Engineer: The target is the FimD/PapC N-terminal domain-containing protein from Klebsiella pneumoniae: QGMASVNGPDTPTGEYLVDVIVNGTLIKSGVKIRFSPVNGGQRTEPCLPLSLMQAAQVKSLPDNALQNSCRPLRDWVSRGEWQFDSATLQLRLTLPMSELMHRPRGY

The starting antibody Fv, with heavy chain (HC) and light chain (LC) each numbered sequentially, is: VH: QVQLVQSGAELKKPGASVKLSCKASGYTSTNSFMSWVKQATGQGLEWIGEINLRDGDAYYNEKFKGRATLTADKSTSTAYMELRSLRSEDSAVYFCARRASGRAFGIWGTGTTVTVSS VL: DIQMTQSPSSLSASVGDRVTITCKASDHAFKRVAWYQQKPGQAPRLLISGASKLETGVPSRFSGSGTGKDYTLTISSLQPEDFATYYCQQDLPIPLTFGGGTKVEIK

In silico complex, binder last:
């Protein structure tokens, strides 16, 4: 028991201007993120745009420019985790280093 | 410290446009947001939208999207709000405001009165 | 969208009275609630942020409390300069929304 109290009440469905932190580093401030219901439950999850995944330097992103599309974190990074703190409006993404790009030096 | 200096009162006819300015005096922040808030005479407060002065990204209350345009001039620390196709219900005081820590509006301009009359 | 329902819309009080103003959010606001004071012809002045954080320079007779959907501004001993209109505001999802205001008048 106590599973329902681990994270407190879910973030209500809506759009939020959040700070996005990837692996402890702030990468963007004031990003508009929609929280949407997860099927069959009261939980919500953030819908993440391609541009945010690009800013986070995620590998192997699609080249197609799907306008206004966003996806749950698991669709971008299957072993990624997210945490949202409604009190501070911080969206923390924990991404495996194997999923992130390595930049060549001298470029 | 930081003060928000707003442009002067405007008298407009229905159908016209107005562009209001809000200049941050003493502003030095590199990560700053500016919001715009409407208050019709004797009425409450209504959030219009917000612009990130650093990169120019703007977000709107859907009620105003399509008629309001938020812009900024980073070199002069000035935010602008243009409201098009003015109607009599647009008559109001328009405030600019900056977030304090935690995103509440800690710094407000003195407001610009816009009057729309035929 | 989160709507903020503020009550009462007006009240009459005497100097020295304890005044309580309430604000109900239509969904959980996660203590992302601010309170403002506005006098005629002036811009609003921030009193409280984060439901309970007193802003610098605001007298300690002002306090805020609440959690979930229910938030309260209290003036412990009303002073002559406190006759004004008070607004609550949620700053969680956009659009940011204000309560309808409470006008505090001298009895």

Where does it sit?

Analyst: Across the target's strand residues G14 to D19, G30, K32 and L89, and its loops around P9 to T13 and S86 to T88. Every structure and binding outcome here is computed, not measured. Residues marked HC or LC are the antibody's; the rest are the target's.

Engineer: HC R99 only grazes L17. Is predicted binding better or worse with HC R99L?

Analyst: Better, so this becomes the running best. The leucine makes no lasting target contact, while HC F33 gains S29 and HC R103 loses a hydrogen bond to L17's backbone. Any benefit is probably indirect, through the shape of CDR-H3.

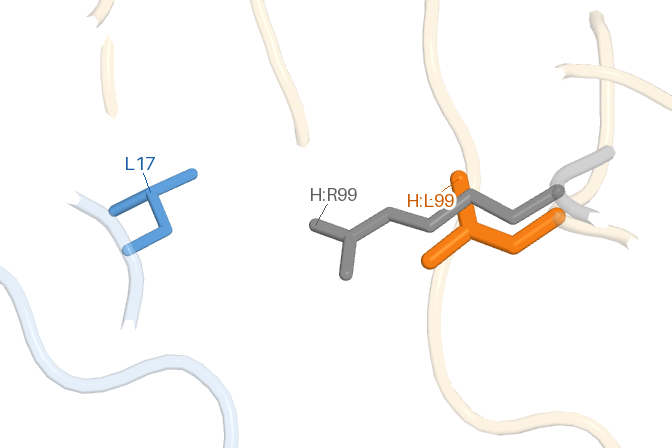
HC R99L near L17, with old side chains gray, new ones orange and target residues blue. These views use one predicted model apiece and draw its polar contacts as dashes; a bond that most other predictions lack is treated as absent in the text.

Engineer: LC D27 touches P12, and LC F30 covers P9, T11, P12 and S86. LC I94 lies against E15, L17 and K32, with a backbone hydrogen bond to E15. Which way does LC D27G+F30I+I94G move predicted binding?

Analyst: Sharply downward, with no reliable docking. All three side chains shrink, probably costing contact surface, but their effects can't be separated.

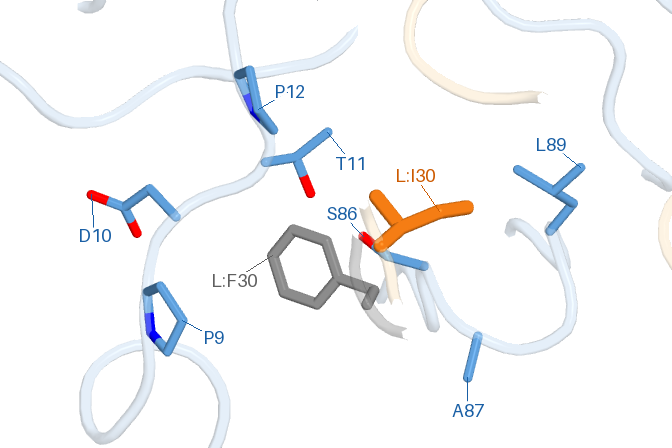
LC F30I overlaid near P9, P12 and S86.

Engineer: HC M34 has no regular target contact. Is HC M34I a predicted upgrade?

Analyst: No, it's a sideways move, and isn't kept. Isoleucine also stays clear of the target, so this hydrophobic exchange seems to matter little.

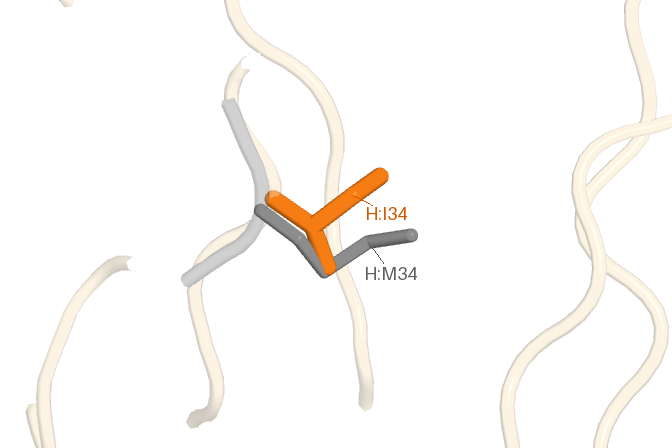
HC M34I, with no target residue close enough to draw.

Engineer: HC R103 rests against L17 and L89. Does HC R103F improve modelled binding?

Analyst: No, it makes it far worse, leaving no dependable pose. Those leucines might seem to invite a ring, but the spot probably suits arginine's flexible stem and charged tip.

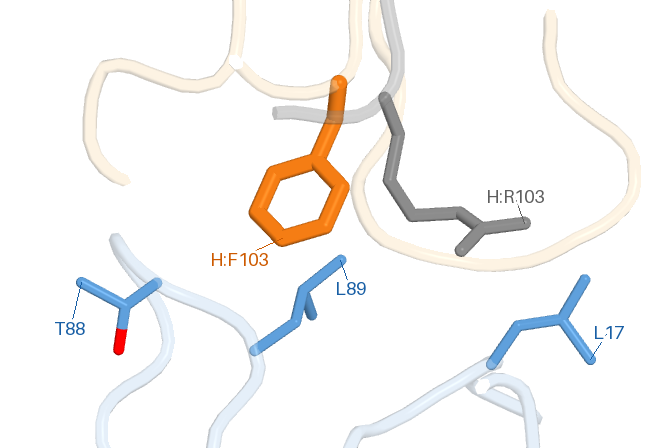
HC R103F overlaid near L17, T88 and L89.

Engineer: HC N52 just brushes S29. Is the HC N52S mutant expected to bind more strongly?

Analyst: No, far more weakly, and its placement is uncertain. So faint a contact doesn't explain that; asparagine may help shape CDR-H2.

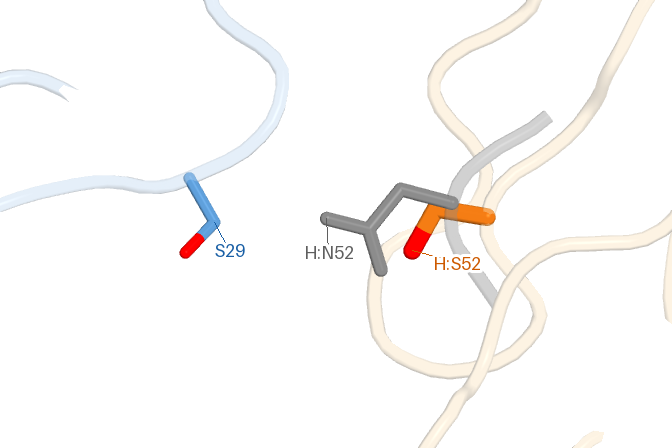
HC N52S beside S29.

Engineer: HC F33 meets S29 and G30, LC F30 the P9 to P12 loop and S86, and LC I94 meets E15, L17 and K32. Is predicted binding better or worse with HC F33I plus LC F30A+I94K?

Analyst: Much worse, without a trustworthy pose. Two rings disappear and a positive charge arrives near K32; any of these could contribute.

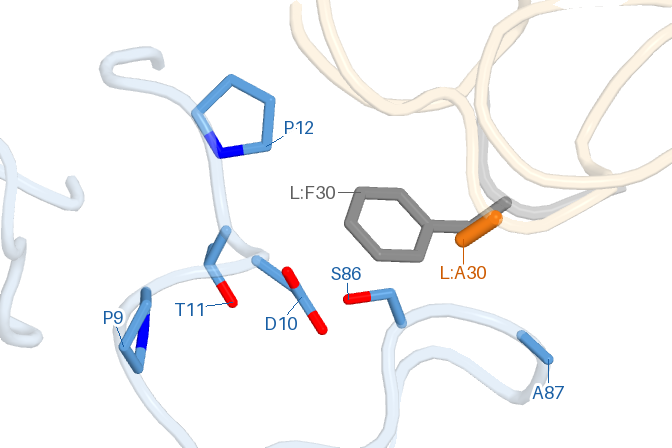
LC F30A near P9, P12 and S86.

Engineer: Back to HC R103, against L17 and L89. What direction does predicted binding take with HC R103D?

Analyst: Steeply downward, with no convincing complex. Aspartate is short and negative, probably a poor partner for two leucines and nearby D19. Like phenylalanine, it lacks arginine's combination of reach and positive charge.

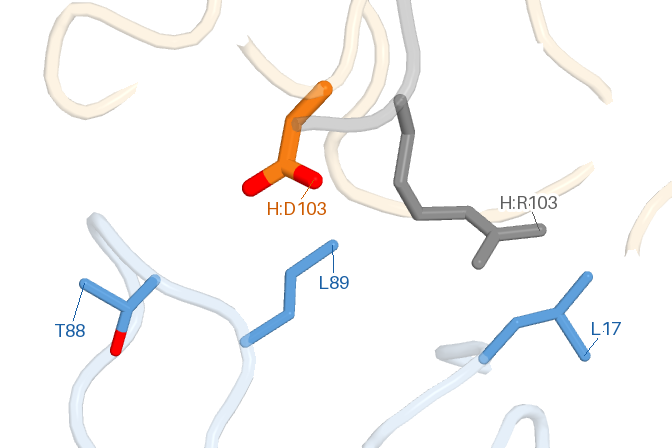
HC R103D near L17, T88 and L89.

Engineer: LC F30 sits against P9, T11, P12 and S86. Is LC F30Y a predicted upgrade over the running best?

Analyst: No, a large downgrade, with no credible docking. Only a hydroxyl is added, which suggests the ring's tip lacks room or a polar partner.

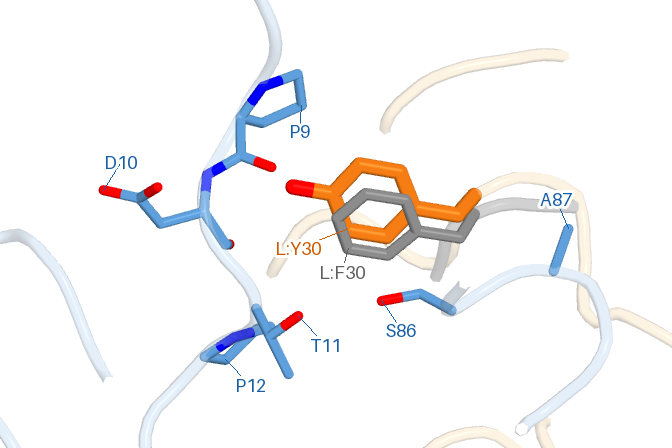
LC F30Y overlaid near P9, P12 and S86.

Engineer: HC D57 skims K28, HC Y59 lies on L17 and K32, and LC D91 grazes L89. Does HC D57Y+Y59L plus LC D91N improve predicted binding?

Analyst: No, it makes it much worse. The antibody docks differently, with HC Y57 on R43, HC L59 on V38 and R74, and LC N91 off the target. The replacements may jointly weaken the original fit, but none can be singled out.

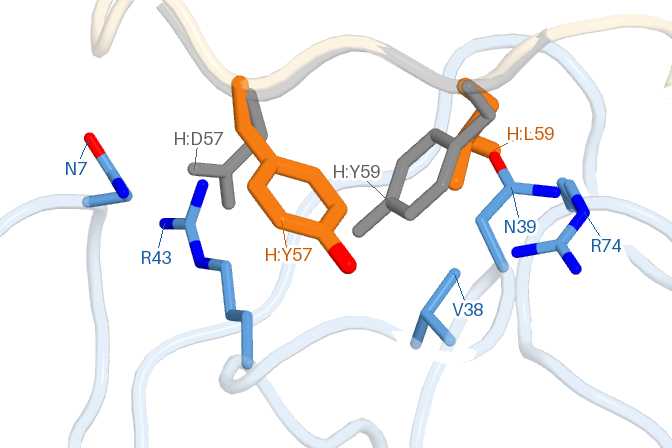
HC D57Y+Y59L superimposed near V38, R43 and R74.

Engineer: LC R32 touches A87 and L89 and hydrogen-bonds to A87's backbone. Is LC R32M a stronger binder in the prediction?

Analyst: No, a far weaker one, with no well-defined pose. Methionine keeps a long nonpolar stem but cannot donate that hydrogen bond, the likely problem.

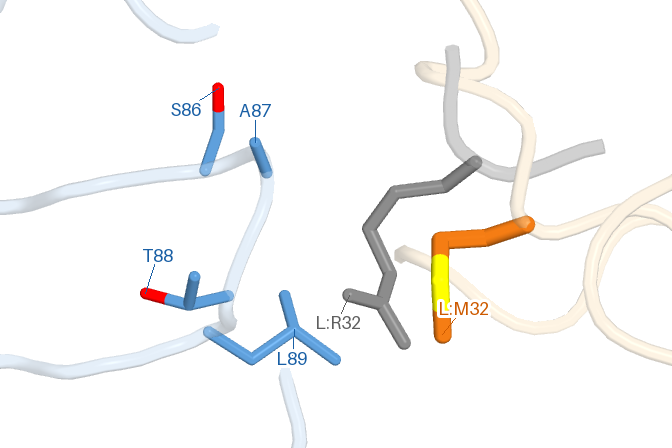
LC R32M near S86, A87 and L89.

Engineer: HC Y59 contacts L17 and K32, LC F30 the proline-rich loop and S86, and LC L92 contacts Y16 and S86. Is modelled binding better or worse with HC Y59E plus LC F30G+L92R?

Analyst: Neither; it's about unchanged, so the running best stays. HC E59 keeps both contacts and forms a salt bridge with K32. LC G30 merely brushes A87, but LC R92 reaches P12 and Y16 and hydrogen-bonds to S86. HC W47 gains L17, HC D57 pairs with K28, and HC R103 loses L89. The gains plausibly offset the missing ring.

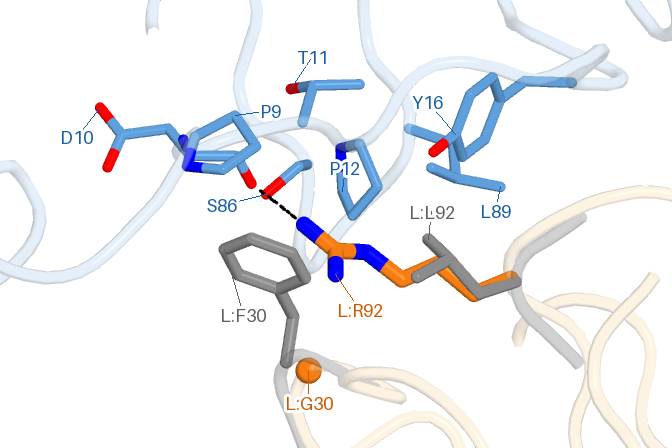
LC F30G+L92R near P12, Y16 and S86.

Engineer: And HC Y59F alone, at that contact with L17 and K32? Which way does predicted binding go?

Analyst: There's no real shift, and it isn't adopted. Phenylalanine keeps both contacts, so the hydroxyl appears dispensable.

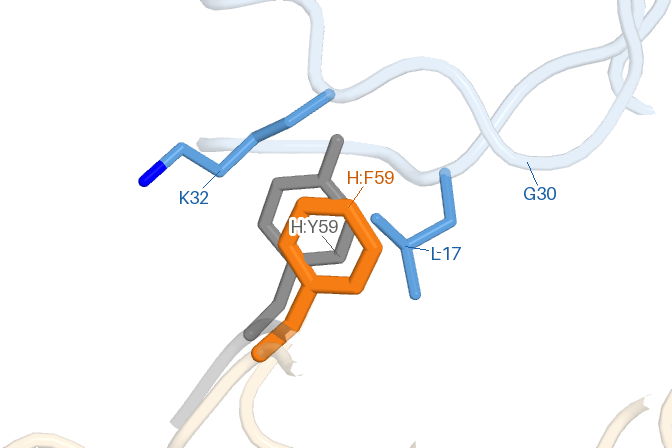
HC Y59F near L17, G30 and K32.

Engineer: LC I94 lies against E15, L17 and K32, its backbone bonded to E15's. Is LC I94N a predicted upgrade?

Analyst: No, a severe downgrade, with no reliable placement. Asparagine could still make the backbone bond, so isoleucine's branched, nonpolar side chain probably matters. That fits the earlier mutants with glycine or lysine here.

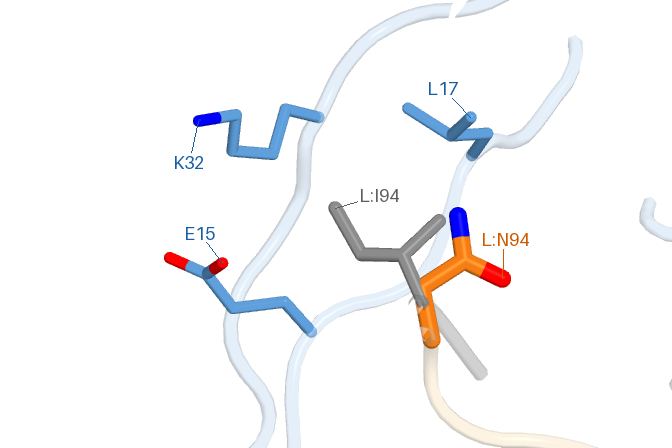
LC I94N near E15, L17 and K32.

Engineer: HC A100 and LC L96 make no consistent target contact, and LC D91 grazes L89. Does HC A100D plus LC D91T+L96W improve predicted binding?

Analyst: Yes, and all three join the running best. LC W96 reaches L17, and LC L92 gains P12. HC D100 stays off the target, while LC T91 still only grazes L89. Covering L17 with a large ring is a plausible reason, though tryptophan's share isn't isolated.

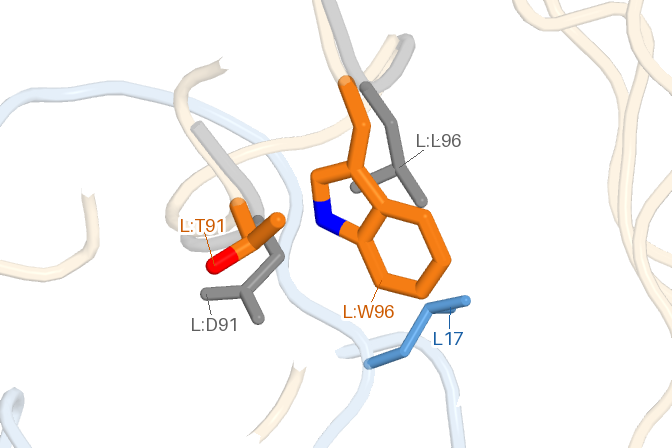
LC D91T+L96W near L17.

Engineer: HC R103 now just brushes A87 and T88. LC F30 spans P9 to P12 and S86, and LC L92 touches P12, Y16 and S86. Is HC R103L plus LC F30Y+L92Y expected to bind more strongly?

Analyst: No, much more weakly, with no dependable docking. LC F30Y alone and other replacements of HC R103 were already damaging, so this says little about LC L92Y.

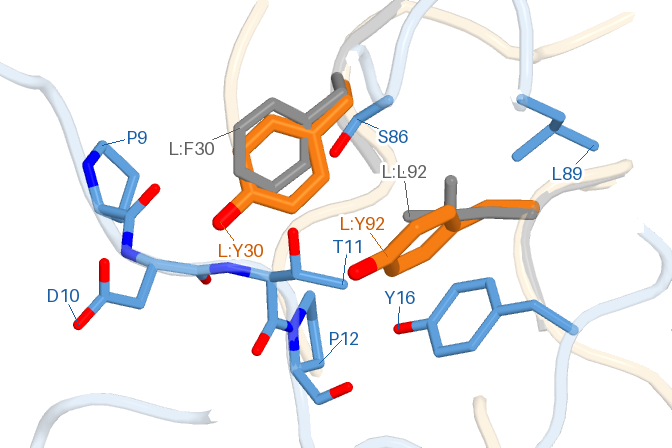
LC F30Y+L92Y overlaid near P12, Y16 and S86.

Engineer: LC P93 rests on Y16. Is computed binding better or worse with LC P93M?

Analyst: Better, and it's carried forward. Methionine keeps Y16 and extends to P12 and G14, while HC R103 regains its hydrogen bond to L17's backbone. The longer, flexible side chain likely covers surface that proline cannot reach.

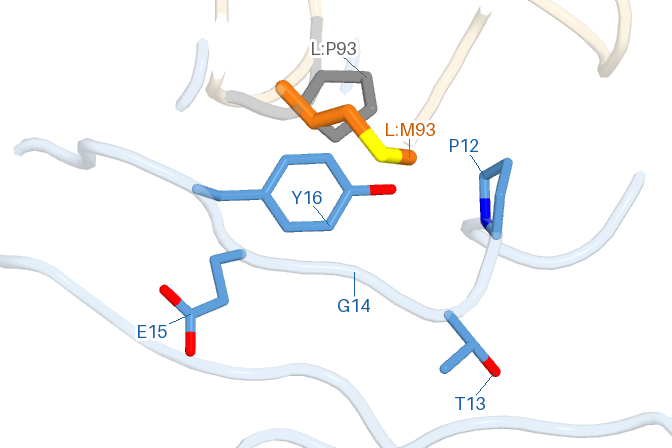
LC P93M near P12, G14 and Y16.

Engineer: HC S32, HC R54 and LC A29 all lack stable target contacts. Which way does HC S32Y+R54E plus LC A29L move predicted binding?

Analyst: Upward, making a new running best. None of the new residues holds a target contact either. LC F30 gains A87 and loses T11, and HC F33 loses S29. The contacts don't explain the gain; subtle loop adjustments might.

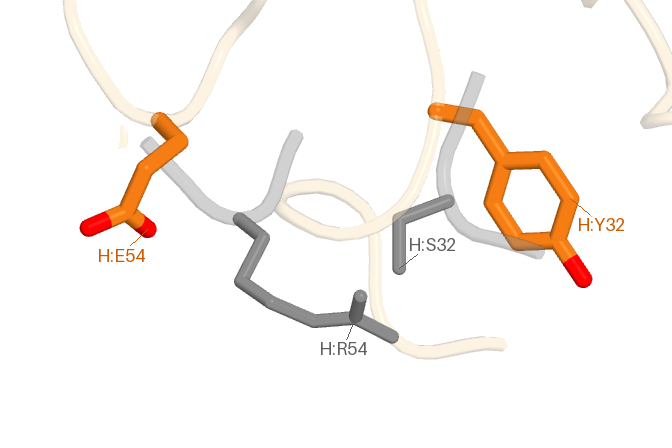
HC S32Y+R54E, with no target residue close enough to draw.

Engineer: LC F30 now touches P9, P12, S86 and A87. Is LC F30M a predicted upgrade?

Analyst: No, a downgrade. Methionine keeps only P12 and S86, while LC H28 loses P9, LC R32 loses its packing against A87, and LC I94 loses L17. The flat ring probably fills the space between the target's loops better.

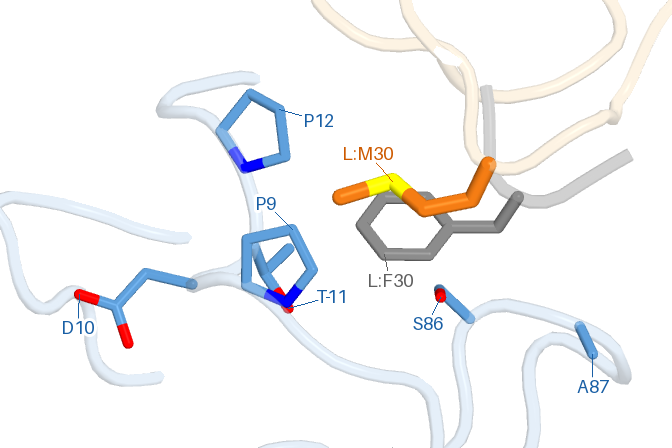
LC F30M near P9, P12, S86 and A87.

Engineer: Which design comes out best overall?

Analyst: The one carrying HC S32Y+R54E+R99L+A100D and LC A29L+D91T+P93M+L96W. Its predicted binding is far better than the start's, and its interface is modelled with confidence.

Its sequence is: VH: QVQLVQSGAELKKPGASVKLSCKASGYTSTNYFMSWVKQATGQGLEWIGEINLEDGDAYYNEKFKGRATLTADKSTSTAYMELRSLRSEDSAVYFCARLDSGRAFGIWGTGTTVTVSS VL: DIQMTQSPSSLSASVGDRVTITCKASDHLFKRVAWYQQKPGQAPRLLISGASKLETGVPSRFSGSGTGKDYTLTISSLQPEDFATYYCQQTLMIPWTFGGGTKVEIK

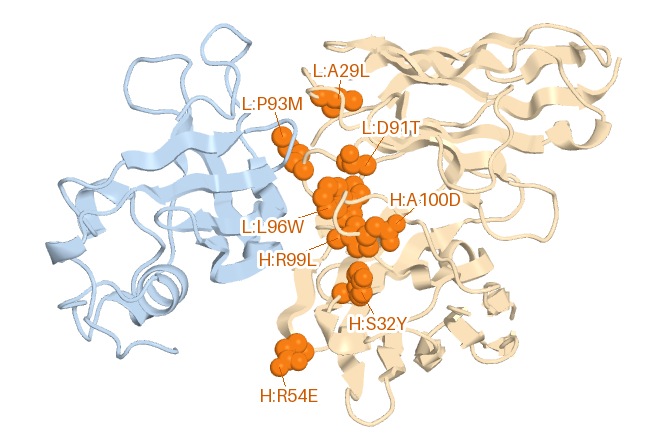
The final complex, with the target pale blue, the antibody pale orange and replaced side chains as orange spheres.

Engineer: What does this target want from a binder?

Analyst: The predictions favor nonpolar cover around P12, Y16 and L17, secured by backbone hydrogen bonds. That means branched isoleucine at LC 94, bonded to E15, and flexible methionine at LC 93. Tryptophan at LC 96 also covers L17, though its evidence comes from a group of replacements.

They favor arginine at LC 32, bonded to A87, and at HC 103, which in the final model touches L89, bonds to L17's backbone and forms a salt bridge with D19. LC 30 prefers phenylalanine; its loss is tolerated only in the mutant that also carries HC Y59E and LC L92R. HC 59 accepts either tyrosine or phenylalanine against L17 and K32.

They argue against replacing either arginine, putting tyrosine or methionine at LC 30, making LC 94 polar, or shortening HC N52 to serine.